User: The target is a DUF4440 domain-containing protein from Actinomycetes.

Target sequence: MADSDELLALEHDGWQALCRGTGAAHYGRLMTDDGLMVLAHGLVLDRAAVVASLDQAPPWDTYQIHDERLVEGVPGATALVYTARATRAGERPFVALMSSLYVRRDGELRLALYQQTPIPGDTDQGAGTHTRRCSFLPAR

Starting nanobody, numbered sequentially along the chain: QLQLVESGGGLVQAGGSMRLSCAASGTISNNVMGWHRQAPGKQRELVAKILLDITLYDDSVKGRFTISRDNTKNTVYLQMNSLKVEDTAVYYCAAQRPFGHAPGYWGQGTQVTVSS

Reply: Every structure and binding outcome discussed here is a computational prediction, not a measurement.

User: Is Pro98→Val + His101→Ile in the binder harmful or helpful?

Reply: Very helpful, the predictions suggest, and both replacements are carried forward. In CDR3, Val98 keeps proline's backbone hydrogen bond to target His41 and adds contact with target Ser53. Ile101, like histidine, rests against target Phe94 and Pro118. Binder Phe99 trades target Leu54 for Trp15, Leu18 and Trp60, so the loop may fit this hydrophobic surface better. Neither replacement can be credited alone.

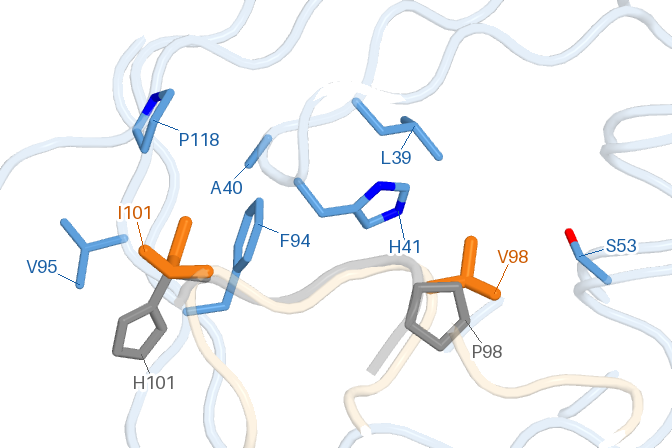
Pro98→Val + His101→Ile near target His41, Ser53, Phe94 and Pro118, with old side chains gray, new ones orange and target residues blue. Here and below, any dashes link polar atoms that lie close in one sampled model; the discussion ignores those that don't recur across predictions.

User: Suppose Ala102→Glu is added. Does the nanobody become a poorer binder?

Reply: No, it is predicted to be a better one, and becomes the best design so far. Alanine in this CDR3 position only grazes target Arg92, whereas the longer, negatively charged glutamate forms a salt bridge with it. That pairing probably explains the gain.

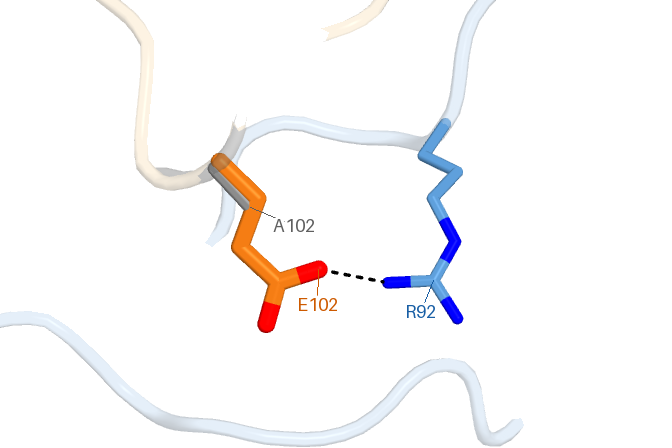
Ala102→Glu beside target Arg92.

User: Is binding enhanced by Asn30→Leu + Leu56→Thr?

Reply: No, predicted binding is greatly diminished, and the pair is dropped. In CDR1, Leu30 touches target Gln56 but cannot make asparagine's hydrogen bond to its backbone. In CDR2, Thr56 sits against target Leu43, which leucine only brushed. Binder Arg97 also loses contact with target Pro58 and Trp60. This design cannot separate the two replacements' effects.

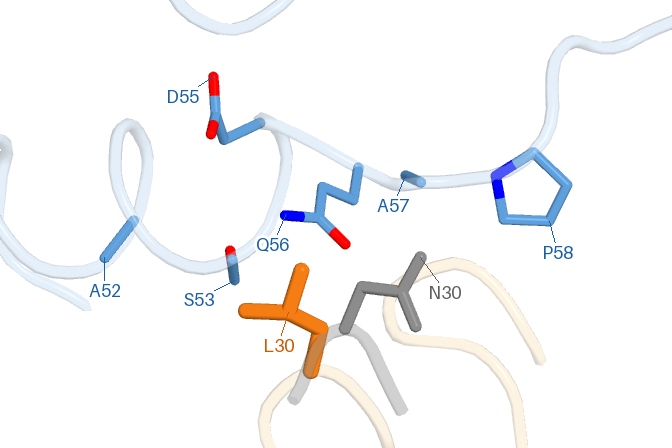
Asn30→Leu near target Asp55, Gln56 and Ala57.

User: Is Gly100→Thr harmful or helpful?

Reply: Harmful, according to the predictions, so glycine stays. Both residues lie loosely beside target Ala40, His41 and Phe94, and threonine also skims target Arg88 and Glu91. Binder Asn30 and Arg97 lose their hydrogen bonds to the target backbone. A branched side chain may be awkward at this point in CDR3.

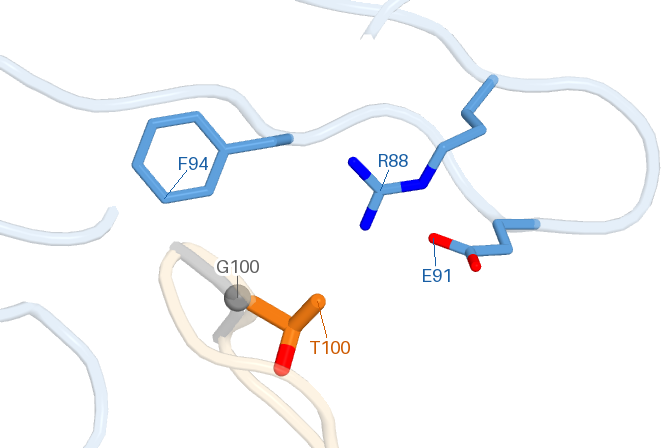
Gly100→Thr near target Arg88, Glu91 and Phe94.

User: Would Leu51→Tyr make this a poorer binder?

Reply: No, it is expected to be about as good as before, and leucine is retained. This CDR2 leucine contacts target Leu43, Leu45 and Ser53. Tyrosine gives up the first but adds a hydrogen bond to the backbone of the last, so gains and losses may cancel.

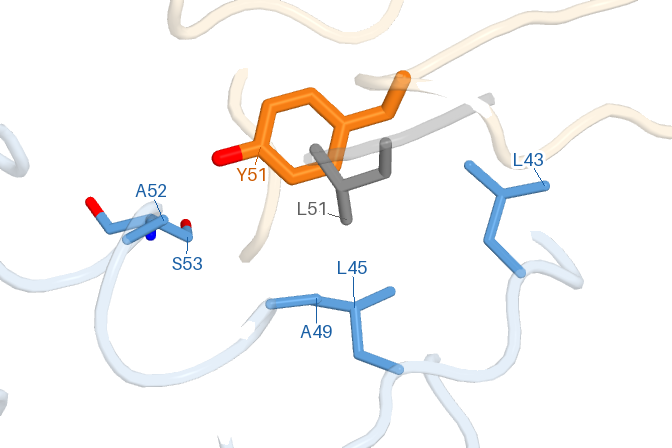
Leu51→Tyr near target Leu43, Leu45 and Ser53.

User: Does Lys49→Trp enhance binding?

Reply: No, modelled binding falls sharply, and the replacement is discarded. In CDR2, lysine hydrogen-bonds to the backbone of target His41 and lies against target Leu43. Tryptophan makes only glancing contact with that histidine, and binder Ile54 comes away from target Leu43 and Leu45. The bulky ring plausibly disrupts the neighboring packing.

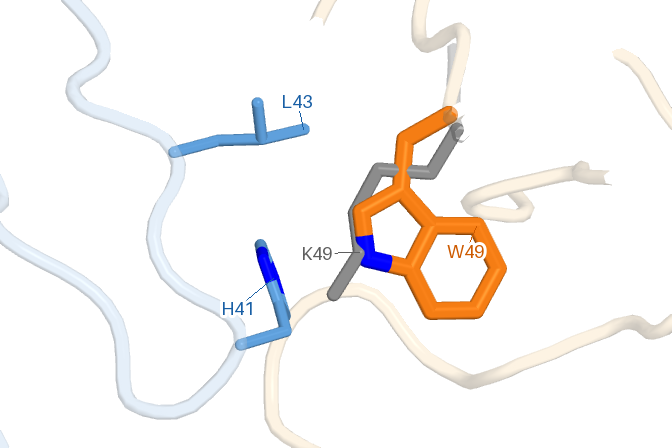
Lys49→Trp beside target His41 and Leu43.

User: Is Asn30→Tyr harmful or helpful?

Reply: Neither, by prediction, so it is not kept. Tyrosine leans on target Gln56 instead of hydrogen-bonding to its backbone, which suggests that asparagine's bond is dispensable.

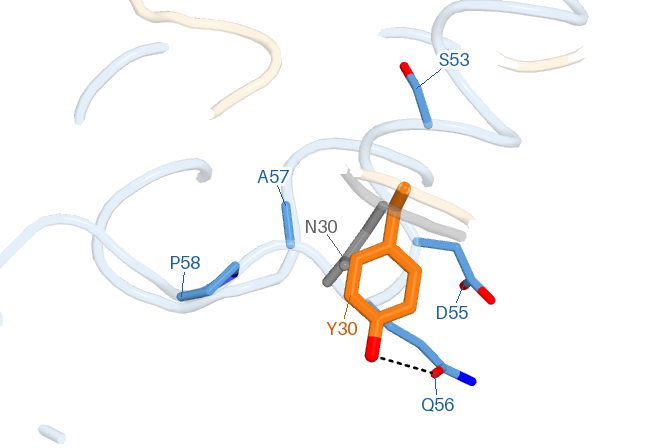
Asn30→Tyr near target Asp55, Gln56 and Ala57.

User: Suppose Thr55→Ile is present. Does binding suffer?

Reply: No, computed binding is about the same, and threonine remains. This CDR2 residue hardly reaches target Leu43, and isoleucine finds no consistent partner, so its extra hydrophobic surface seems to go unused.

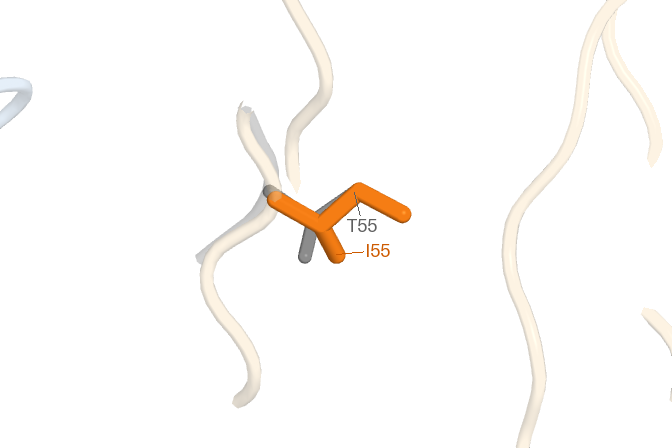
Thr55→Ile, with no target residue close enough to draw.

User: Is binding enhanced by Lys49→Thr + Gly100→Glu?

Reply: No, it is predicted to be diminished, and neither is kept. Thr49 still contacts target Leu43 but lacks lysine's hydrogen bond to target His41. Where glycine made only light contacts, Glu100 forms a salt bridge with target Arg88 but also approaches the negatively charged target Glu91. Repulsion or added bulk may outweigh the attraction, though the loss cannot be assigned to either replacement.

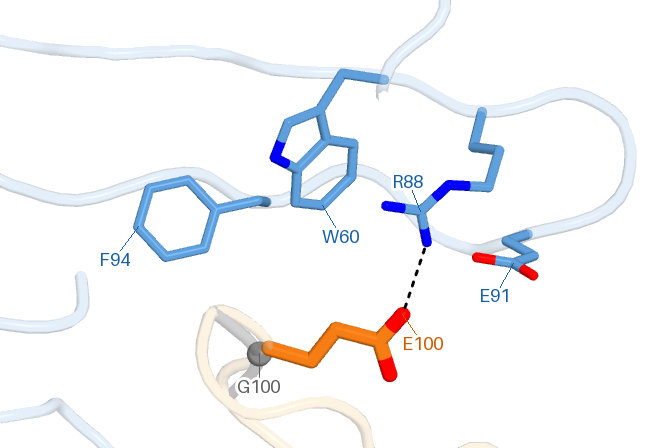
Gly100→Glu near target Trp60, Arg88, Glu91 and Phe94.

User: Does Tyr105→His harm or help?

Reply: Neither, the predictions indicate, so tyrosine stays. At the end of CDR3 it just brushes target Glu91, and histidine makes no lasting contact. There appears to be little to lose here.

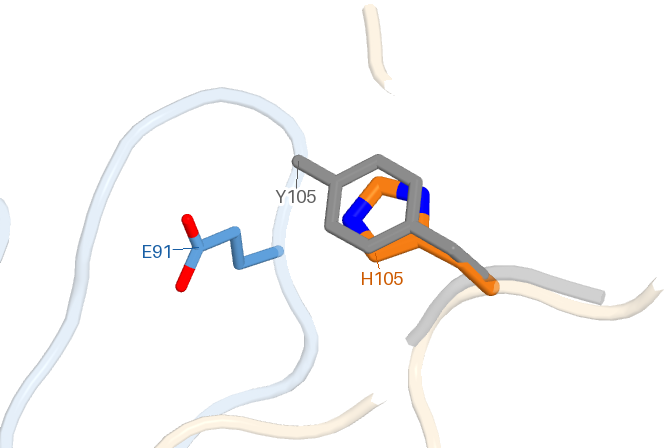
Tyr105→His near target Glu91.

User: With Ile101→Thr, would the nanobody bind more poorly?

Reply: No, it is modelled as about equal to the best design so far, which stands. The smaller, more polar threonine loses isoleucine's contact with target Val95 but keeps target Phe94 and Pro118, and that seems sufficient.

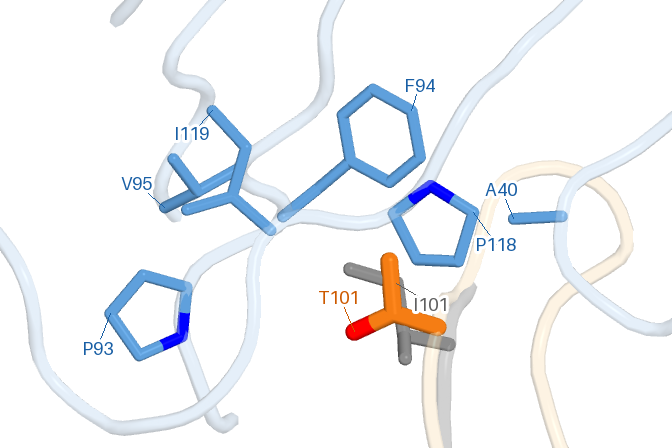
Ile101→Thr near target Phe94, Val95 and Pro118.

User: Does Asn30→Asp enhance binding?

Reply: No, predicted binding is essentially unaltered, and asparagine is retained. Like tyrosine, aspartate contacts target Gln56 without the backbone hydrogen bond. Losing that bond is therefore unlikely to explain the large drop with Asn30→Leu + Leu56→Thr. Suspicion shifts toward binder position 56, although no design isolates it.

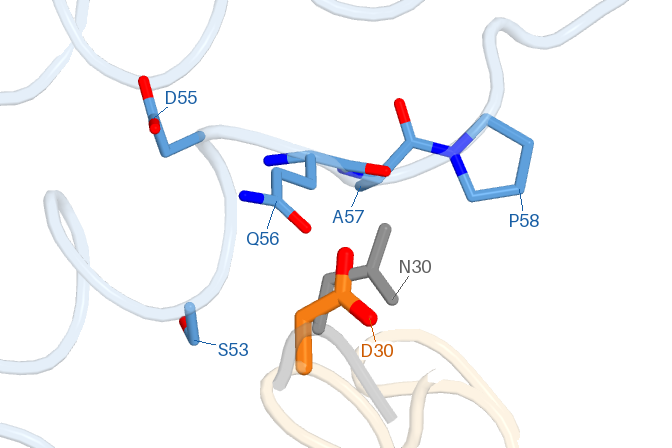
Asn30→Asp near target Asp55, Gln56 and Ala57.

User: Is Phe99→Asn harmful or helpful?

Reply: Harmful, as modelled, so phenylalanine stays. Its ring nestles among target Trp15, Leu18, Met37, Leu39, Leu54 and Tyr114. Asparagine leaves that hydrophobic pocket, touches target Trp60, and hydrogen-bonds to target Arg88 and the Pro58 backbone. These particular contacts apparently do not make up for the lost packing.

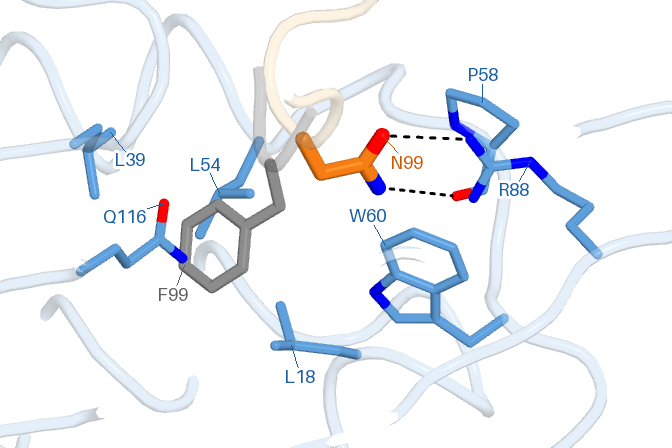
Phe99→Asn near target Leu18, Leu39, Pro58, Trp60 and Arg88.

User: Suppose the design carries Lys49→Ser. Is it a poorer binder?

Reply: No, it is predicted to be about as good, and lysine remains. Serine loses the hydrogen bond to target His41 and scarcely reaches target Leu43. Since a small residue is tolerated, tryptophan's penalty more likely comes from its bulk than from the missing lysine contacts.

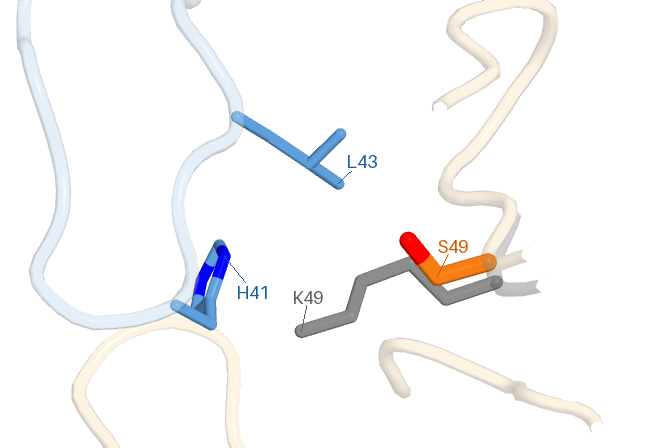
Lys49→Ser beside target His41 and Leu43.

User: Is binding enhanced by Phe99→Gln?

Reply: No, computed binding is essentially unchanged, and the replacement is not kept. Glutamine also gives up phenylalanine's hydrophobic contacts, instead touching target Trp60 and hydrogen-bonding to target Gln116. Being one carbon longer than asparagine may let it reach a more useful polar partner.

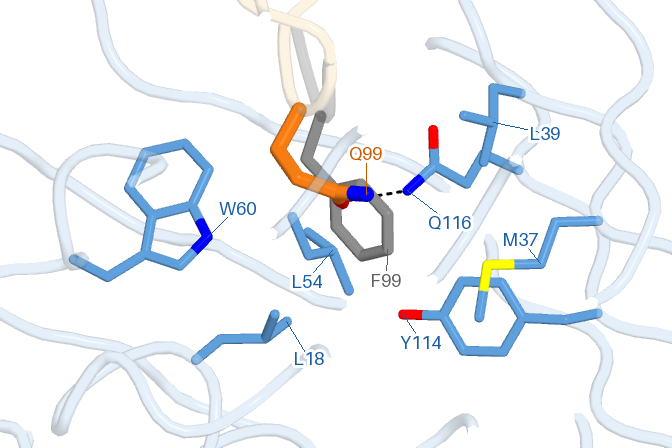
Phe99→Gln near target Met37, Leu39, Trp60 and Gln116.

User: Is Arg97→Tyr harmful or helpful?

Reply: Neither, going by the predictions, so arginine stays. In CDR3, tyrosine rests on target Pro58, giving up arginine's hydrogen bond to that residue's backbone, its contact with target Trp60 and its salt bridge with target Glu91. It also removes a positive charge close to target Arg88, which may offset those losses.

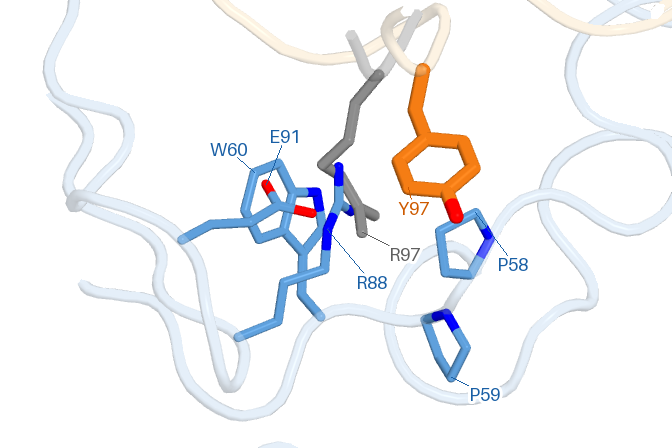
Arg97→Tyr near target Pro58, Trp60, Arg88 and Glu91.

User: Suppose Gly100→Ser is present. Does the nanobody become a poorer binder?

Reply: No, a better one is predicted, and serine is carried forward. Like glycine, it only lightly touches target Ala40, His41 and Phe94. Binder Val32 gains contact with target Leu43, while binder Arg97 loses its hydrogen bond to target Pro58 and its contact with target Trp60. Those shifts also occur with threonine, so the contacts do not explain the improvement.

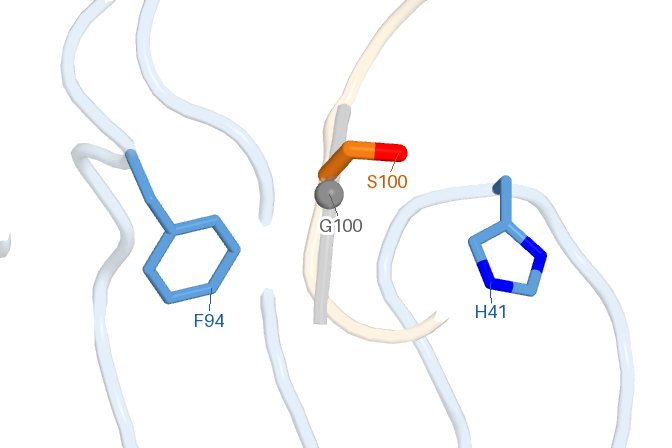
Gly100→Ser beside target His41 and Phe94.

User: Which design is best overall?

Reply: The one with Pro98→Val + Gly100→Ser + His101→Ile + Ala102→Glu. It is predicted to bind far better than the start, and its interface is modelled with confidence.

Its sequence: QLQLVESGGGLVQAGGSMRLSCAASGTISNNVMGWHRQAPGKQRELVAKILLDITLYDDSVKGRFTISRDNTKNTVYLQMNSLKVEDTAVYYCAAQRVFSIEPGYWGQGTQVTVSS

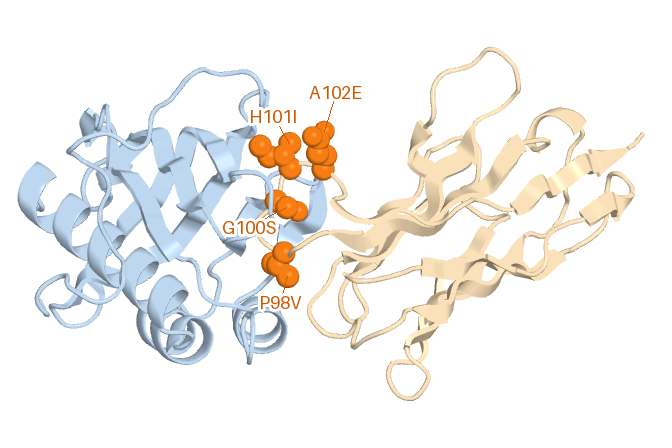
The whole final complex, with the target pale blue, the binder pale orange and side chains that differ from the start as orange spheres.

User: What does this target want from a binder?

Reply: The predictions favor a CDR3 that combines hydrophobic packing with well-placed charge. Binder Val98 and Ile101 are favored as a pair, the first meeting target His41 and Ser53, the second target Phe94 and Pro118, though threonine also serves at 101. Binder Phe99 occupies the hydrophobic pocket, with glutamine a comparable alternative through different contacts. Serine is preferred at binder position 100, and glutamate at 102, opposite target Arg92. Binder Arg97 pairs with target Glu91, but tyrosine does about as well.

Outside CDR3, binder Val32, Leu51 and Ile54 cover the target's Leu43 and Leu45 patch with nonpolar side chains, and binder Leu52 meets target Ala49 and Ala52. Binder position 49 accepts lysine or serine, while the single replacements at 30, 51, 55 and 105 make little predicted difference.

In the binder, the predictions argue against bulky tryptophan at 49, asparagine at 99 and branched threonine at 100, and against the pairs Asn30→Leu + Leu56→Thr and Lys49→Thr + Gly100→Glu.